Mutating a nanobody against a nucleotidyl transferase domain protein

The target was a polymerase nucleotidyl transferase domain-containing protein from Candidatus Acetothermia bacterium, possibly just one domain of it.

Target sequence: MKLLPEEKDWLDSFIGGIRRSFPGALERVMVFGSKARDDANHDSDLDVLVVLRGNEELKSRIRLLGYDLALGKDVVPSIVVYTVQEIEQRREHRSAFVEAVEREGVVVS

Starting nanobody (VHH, 125 residues): QVQLVESGGGSVQAGGSLRLSCAASGRTISTYAMAWFRQAPGKERENVAVIRSDGGVTYYAESVKGRFTISRDNAKNTVYLQMNSLKPEDTAVYYCAADLFNLRGLTSEENYSYWGQGTQVTVSS

Predicted structure:
């Protein structure tokens, strides 16, 4: 997986921000989509999955943090936030999204 | 959220057998991929075996193939490593690890969210 320098910087800042603002909440961060497959073009978003241990109420705050960190930068994040329970439910129902993440996703935190 | 505790380590003569157990608490492991890692003195921690949440085994290190077997018992919330034909080079601290995702080809420790404290295995010649 190859990320542009500003994408890498944004991702590091985002993960760090989650850990500082919401200690203990973060289960996993993954990159998925074209960046994870190495088939991205210049218009590709940076697709990020955040998995939370159980604090569903934090989803909007986490997305806002990520989008705020991208303001004025050459990065276009697309942030999906699920809880562990939601990942479990989606796998039980054979979610194409979960299958793709397991097949092609890259762990970044 | 998930606590892992290894047991079953100890000292054994070369050629002997040990069975390691990894008891999980906090959440059921039925949805988790599980792995065993080991770290010998002066070496980096290495992946030994991986088992998917559905029970499919996806990896054994070449040095342990045919001698070690990973298995899981979801009813007991426990993962096992059966180690046969032990050699002095199997001497290490053995760690249990877990991750929510059944990722392909994972041998890297950064792909696991939860870790036990480890159990010592010592194989004498």
């Amino acid at each position: 997986m190859k990320l542009l320098p500003e994408e890498k910087d944004w991702l590091d800042s985002f993960i760090g921000g989650i850990r500082r603002s919401f200690p203990g909440a973060l289960e996993r961060v993954m990159v998925f989509g074209s960046k994870a497959r190495d088939d991205a073009n210049h218009d590709s978003d940076l697709d990020v999955l955040v998995v939370l241990r159980g604090n569903e109420e934090l989803k909007s705050r986490i997305r806002l943090l990520g989008y705020d960190l991208a303001l004025g930068k050459d990065v276009v994040p697309s942030i999906v936030v699920y809880t562990v329970q939601e990942i479990e439910q989606r796998r039980e129902h054979r979610s194409a999204f979960v299958e793709a993440v397991e097949r092609e996703g890259v762990v970044v935190s | 959220q998930v606590q892992l505790v290894e047991s079953g380590g100890g000292s054994v003569q070369a050629g002997g057998s040990l069975r390691l157990s990894c008891a999980a608490s906090g959440r059921t492991i039925s949805t988790y991929a599980m792995a065993w890692f080991r770290q010998a003195p002066g070496k980096e921690r290495e992946n030994v075996a991986v088992i998917r949440s559905d029970g499919g085994v996806t990896y054994y290190a070449e040095s342990v193939k045919g001698r070690f077997t990973i298995s899981r018992d979801n009813a007991k919330n426990t993962v096992y490593l059966q180690m046969n034909s032990l050699k002095p080079e199997d001497t290490a601290v053995y760690y249990c690890a877990a991750d929510l995702f059944n990722l392909r080809g994972l041998t890297s420790e950064e792909n696991y969210s939860y870790w036990g404290q480890g159990t010592q295995v010592t194989v004498s010649s």

The site on the target combined strand residues E27, R28, M30, L49, V51 and V107, helix residues V84, Q85, I87, E88, Q89, R91, E92, V101 and E102, and loop residue R94. Numbering is sequential along each chain and follows no antibody scheme. Nothing was measured at the bench: all structures and effects on binding were model predictions.

1. Y114->F removed the hydroxyl from a CDR3 tyrosine that lay against target E27 and hydrogen-bonded to it. Engineered into the starting design, the mutation was predicted to loosen binding greatly. The phenylalanine still rested on E27 but had no hydrogen bond, suggesting that the carboxylate needed a polar partner more than a bare ring. Y114 was kept.

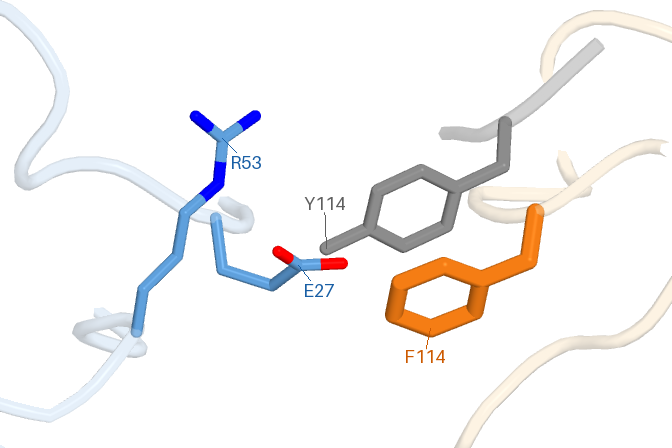
Y114->F beside target E27 and R53, with the old side chain gray, the new one orange and target residues blue. These views use one predicted model apiece and draw its polar contacts as dashes; the text follows the consensus of the predictions, so the two can differ.

2. D99->P replaced a CDR3 aspartate that formed a salt bridge with target R28. As far as predicted binding went, the mutation was beneficial, and this variant became the working design. Proline made no lasting target contact, but other binder residues shifted. R27 gained packing on target E88 and a salt bridge to E92, F101 exchanged target R28 for L49, and T31 lost its hold on target E88. Proline restricts the backbone, so it may have favored a better-fitting CDR3 shape.

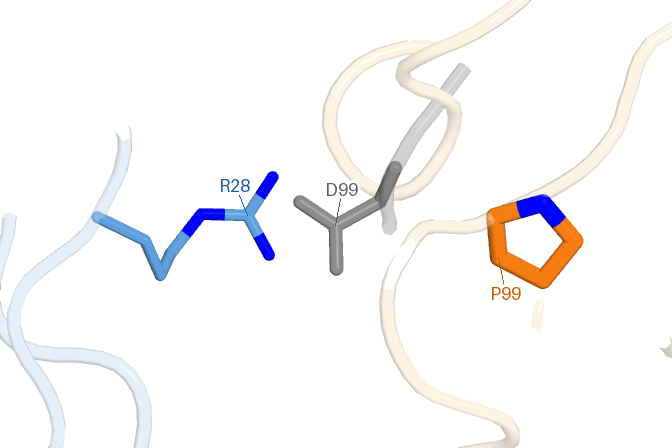
D99->P beside target R28.

3. L103->R put a long, charged side chain in place of a CDR3 leucine that touched target M30 and E102. The variant's modelled engagement with the target faded sharply. The arginine reached target E102 and V107 and hydrogen-bonded to the G105 backbone, while binder F101 regained target R28. Contact between position 103 and M30 was lost, however, and the new interactions probably could not replace that hydrophobic pairing. Leucine stayed.

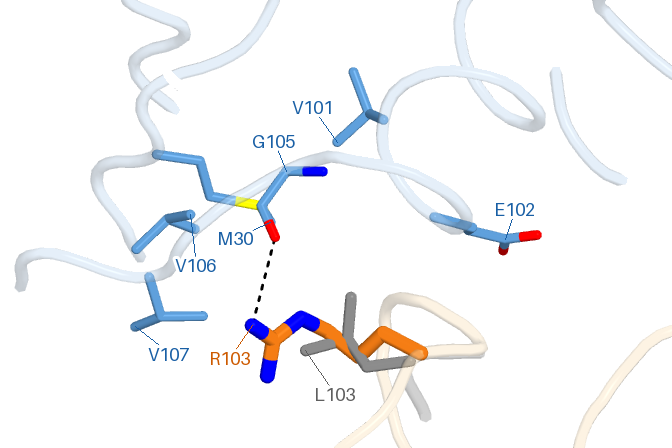
L103->R among target M30, E102, G105 and V107.

4. R27->A shortened a CDR1 arginine that packed against target E88 and E92 and formed salt bridges with both. In the prediction, this left the nanobody about as good a binder, and the working design was unchanged. Alanine only grazed E92. The salt bridges apparently added little net benefit, as often happens when water competes for charged groups.

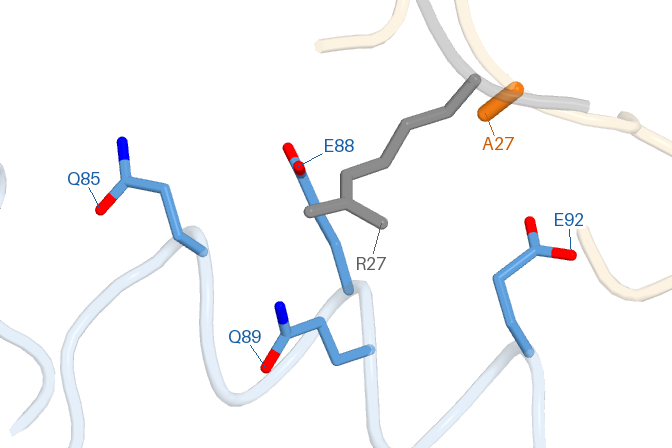
R27->A near target Q85, E88, Q89 and E92.

5. T28->S removed a methyl group from a CDR1 threonine that just brushed target E92. The model estimated that binding did not appreciably change. Serine had no persistent target contact, which suggested that this position lay at the fringe of the interface. Threonine was retained.

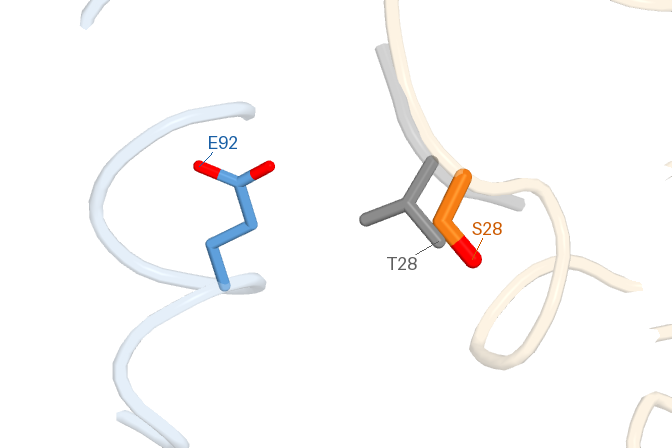
T28->S near target E92.

6. R27->N exchanged the binder arginine paired with target E88 and E92 for a shorter, neutral amide. Introduced into the working design, the mutation roughly preserved predicted binding and was not adopted. Asparagine hydrogen-bonded to E92. Since alanine had done about as well, that bond was probably dispensable too.

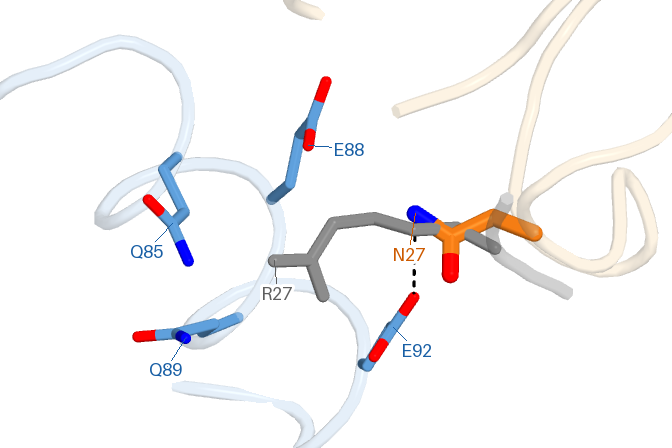
R27->N near target Q85, E88, Q89 and E92.

7. T28->R placed a positive charge where the binder threonine made only glancing contact with target E92. For computed binding, the mutation was essentially neutral. Despite its complementary charge, arginine also only skimmed E92 and formed no salt bridge, perhaps because it was poorly placed to do so. The working design kept T28.

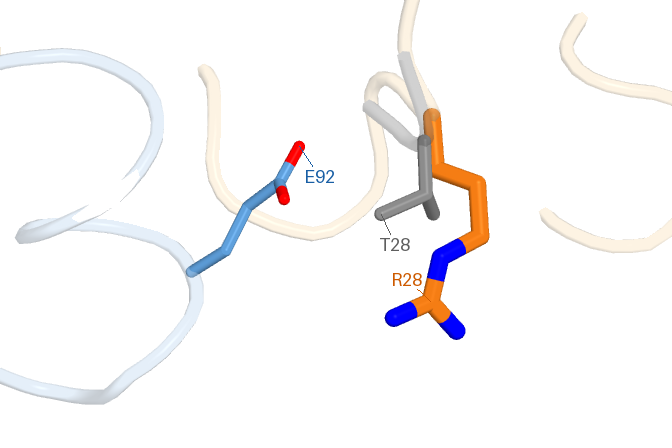
T28->R near target E92.

8. N102->G removed the side chain of a CDR3 asparagine that engaged target E102 through packing and a backbone hydrogen bond. Predicted engagement with the target fell steeply. Glycine kept the hydrogen bond but lost the packing. That loss, possibly together with a more flexible loop, could account for the drop. The mutation was discarded.

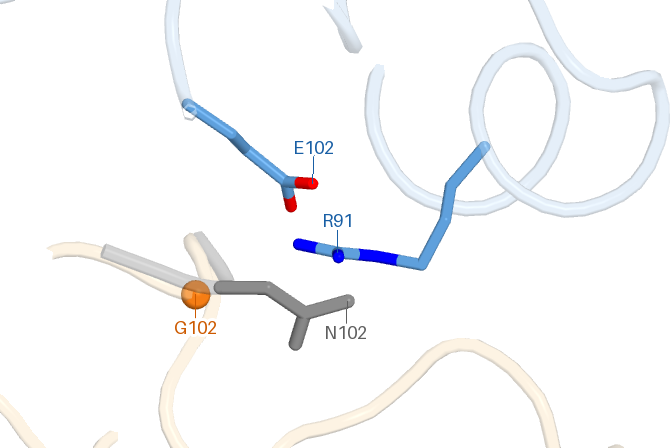
N102->G beside target R91 and E102.

9. R27->Y substituted an aromatic ring for the binder arginine that bridged to target E88 and E92. This left the nanobody a weaker predicted binder, so arginine stayed. Tyrosine found no stable contact with the target. The lost salt bridges were an unlikely explanation, given the alanine and asparagine results. The ring may have been awkward to accommodate, but the contacts did not establish a cause.

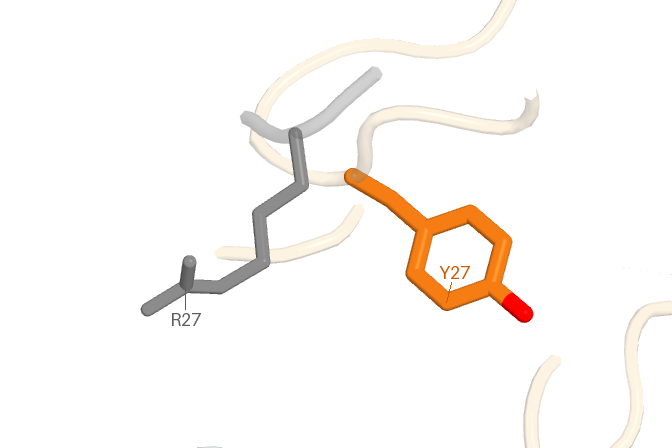
R27->Y, with the previous binder laid onto the variant's pose.

10. L100->W enlarged a CDR3 leucine that nestled against target V51, V84 and I87 and made a backbone hydrogen bond to R91. The model estimated that the mutation greatly diminished binding. It could not place the variant reliably, so no new contacts could be assigned. Tryptophan probably did not fit the hydrophobic space that leucine had filled, and it was dropped.

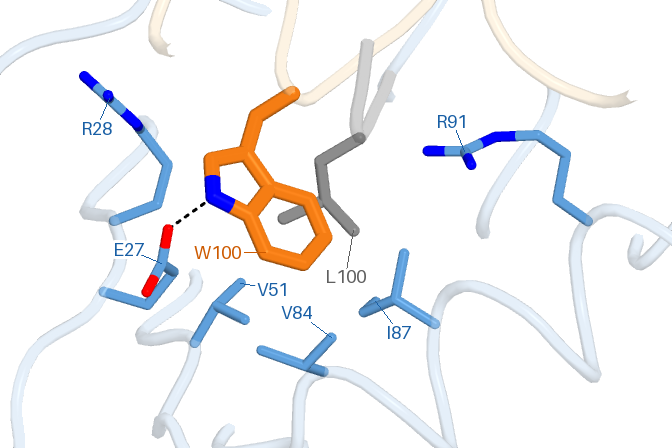
L100->W among target V51, V84, I87 and R91.

11. L100->H put a polar ring in place of the same leucine, next to target V51, V84 and I87. Built into the working design, the mutation was computed to loosen binding severely. Again the binding arrangement was uncertain. Taken with tryptophan, this suggested that the patch preferred a branched aliphatic side chain to a flat ring. L100 remained.

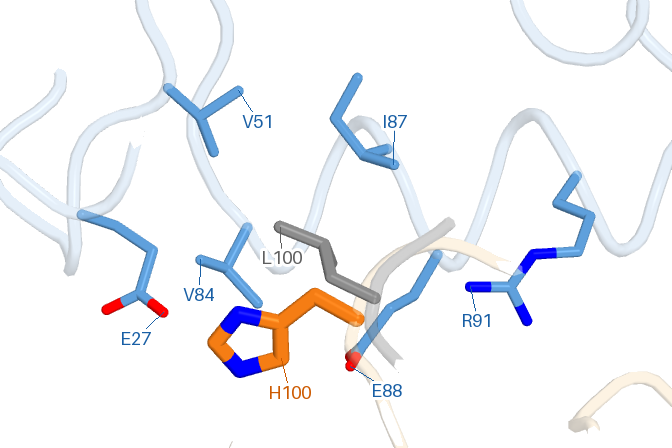
L100->H among target V51, V84, I87 and R91.

12. S113->F replaced a CDR3 serine that hydrogen-bonded to target E27. As far as modelled binding went, the mutation was about neutral, and it was not carried forward. Phenylalanine gave up the hydrogen bond and lay against target E27 and V84. The added packing may have roughly offset the lost polar interaction.

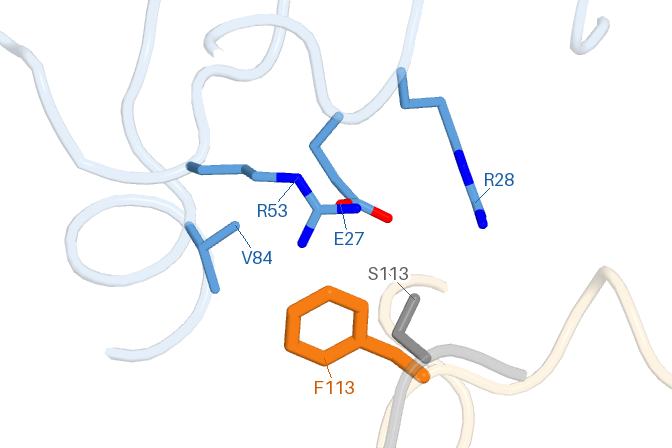
S113->F near target E27, R28, R53 and V84.

13. F101->D introduced a small acid in place of a CDR3 phenylalanine surrounded by target M30, L49, V51, I87, V101 and E102. The variant's expected engagement faded drastically, and no dependable pose emerged. Aspartate would leave this mostly hydrophobic pocket underfilled and bring negative charge near E102, both plausible penalties. Phenylalanine was kept.

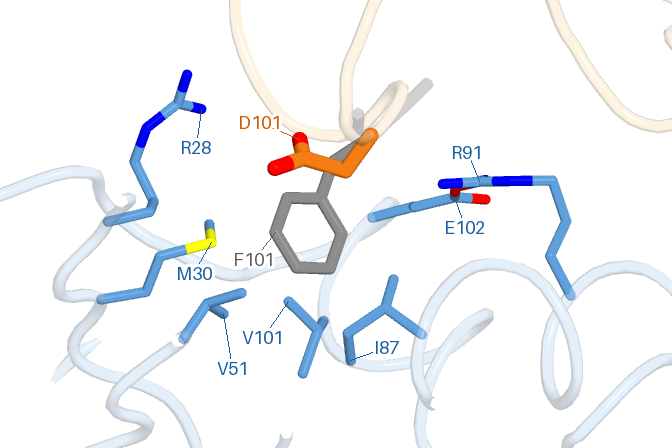
F101->D laid onto the earlier design's pose, among target M30, V51, I87, V101 and E102.

14. N102->H swapped an imidazole ring for the amide of the binder asparagine that held target E102 by packing and a backbone hydrogen bond. This left the nanobody a far weaker binder in the model. Histidine touched target R91 and E102, but the hydrogen bond was gone. Glycine had lost the packing instead, so asparagine, which was retained, may have suited the position because it allowed both.

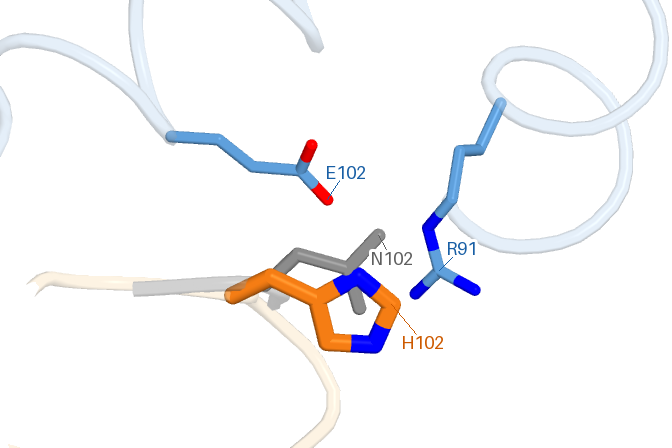
N102->H beside target R91 and E102.

15. Y32->D put a negative charge where a CDR1 tyrosine leaned on target R91. The model estimated that the mutation diminished binding. Aspartate formed a salt bridge with R91, but binder R27 now sat near that same positive residue and lost its bridge to target E92. Binder N102 also stopped packing on target E102. The new ion pair apparently did not repay these changes and the loss of the ring, and Y32 stayed.

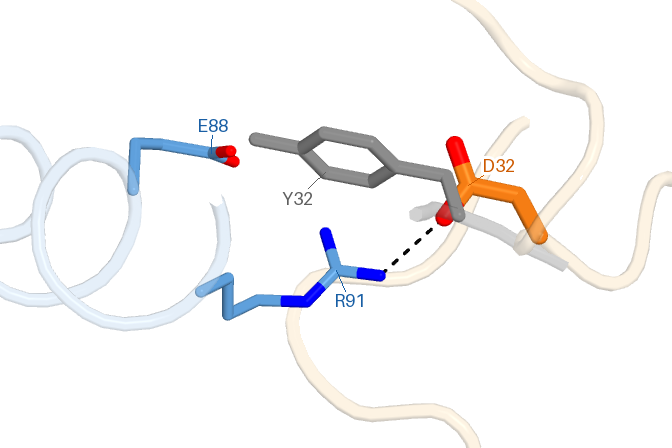
Y32->D near target E88 and R91.

16. Y32->M replaced the same tyrosine against target R91 with a flexible, nonpolar side chain. Engineered into the working design, the mutation loosened predicted binding and was set aside. Methionine scarcely reached R91. Both replacements thus pointed to a role for tyrosine's broad ring, a surface well suited to lying against arginine.

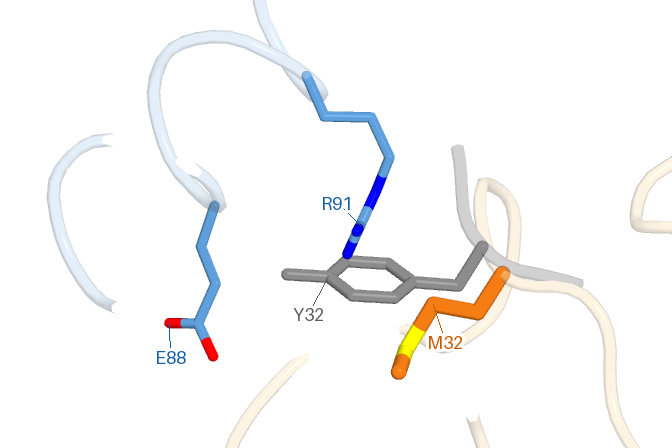
Y32->M near target E88 and R91.

17. S113->K put a long, positive side chain in place of the binder serine hydrogen-bonded to target E27. For predicted binding, the mutation was beneficial, and it joined D99->P in the working design. Lysine packed against target E27 and V84 and formed a salt bridge with E27. Phenylalanine had touched the same residues without a gain, so the charge pairing probably made the difference.

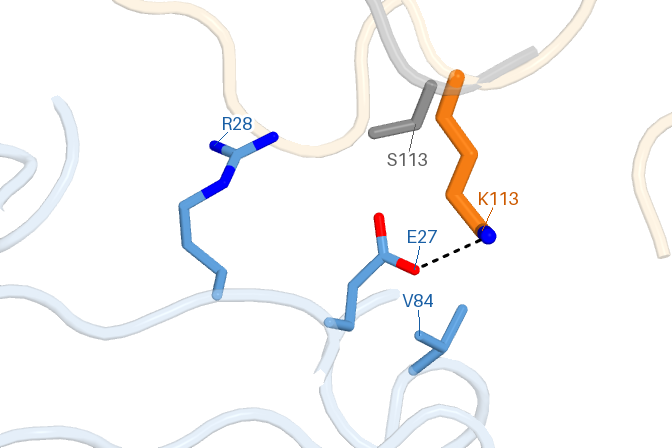
S113->K near target E27, R28 and V84.

18. F101->W enlarged the binder ring seated among target M30, L49, V51, I87, V101 and E102. The variant's computed engagement dropped sharply, and the model could not settle on a trustworthy pose. Together with the aspartate result, this suggested that the pocket selected for size and shape as well as hydrophobicity. F101 was retained.

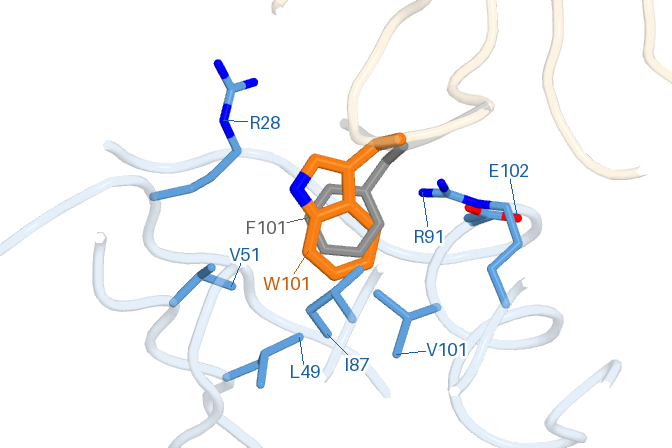
F101->W among target L49, V51, I87, V101 and E102.

The best design overall carried D99->P and S113->K. It was predicted to bind better than the starting nanobody, and its interface was modelled with confidence.

Final sequence: QVQLVESGGGSVQAGGSLRLSCAASGRTISTYAMAWFRQAPGKERENVAVIRSDGGVTYYAESVKGRFTISRDNAKNTVYLQMNSLKPEDTAVYYCAAPLFNLRGLTSEENYKYWGQGTQVTVSS

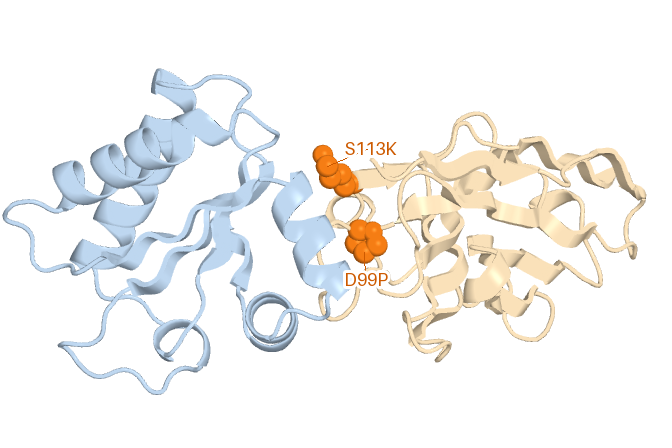
The final complex, with the target pale blue, the binder pale orange and the side chains from D99->P and S113->K as orange spheres.

The predictions favored a binder whose CDR3 closely matched the target's hydrophobic surface. That meant leucine at binder position 100, against target V84 and I87, and phenylalanine at 101, in the pocket lined by target M30, L49, V51, I87 and V101. Beside them, binder N102 supplied packing and a backbone hydrogen bond to target E102, and leucine was preferred to arginine at 103. Every replacement tried in this stretch, whether larger, smaller or charged, carried a large predicted cost. Just before it, proline at 99 was preferred to a salt-bridging aspartate, possibly for its effect on loop shape.

Around that core, the predictions favored lysine at binder position 113, combining packing with a salt bridge to target E27, and tyrosines at 32 and 114. The Y114 hydroxyl appeared important, though it was tested only in the starting design, and its target partner had shifted from E27 to E88 in the final one. Binder positions 27 and 28 were more tolerant, apart from tyrosine at 27, but offered no gain. The modelled results argued against enlarging L100 or F101, making either polar, or trading well-fitted packing elsewhere for a new hydrogen bond or charge pair.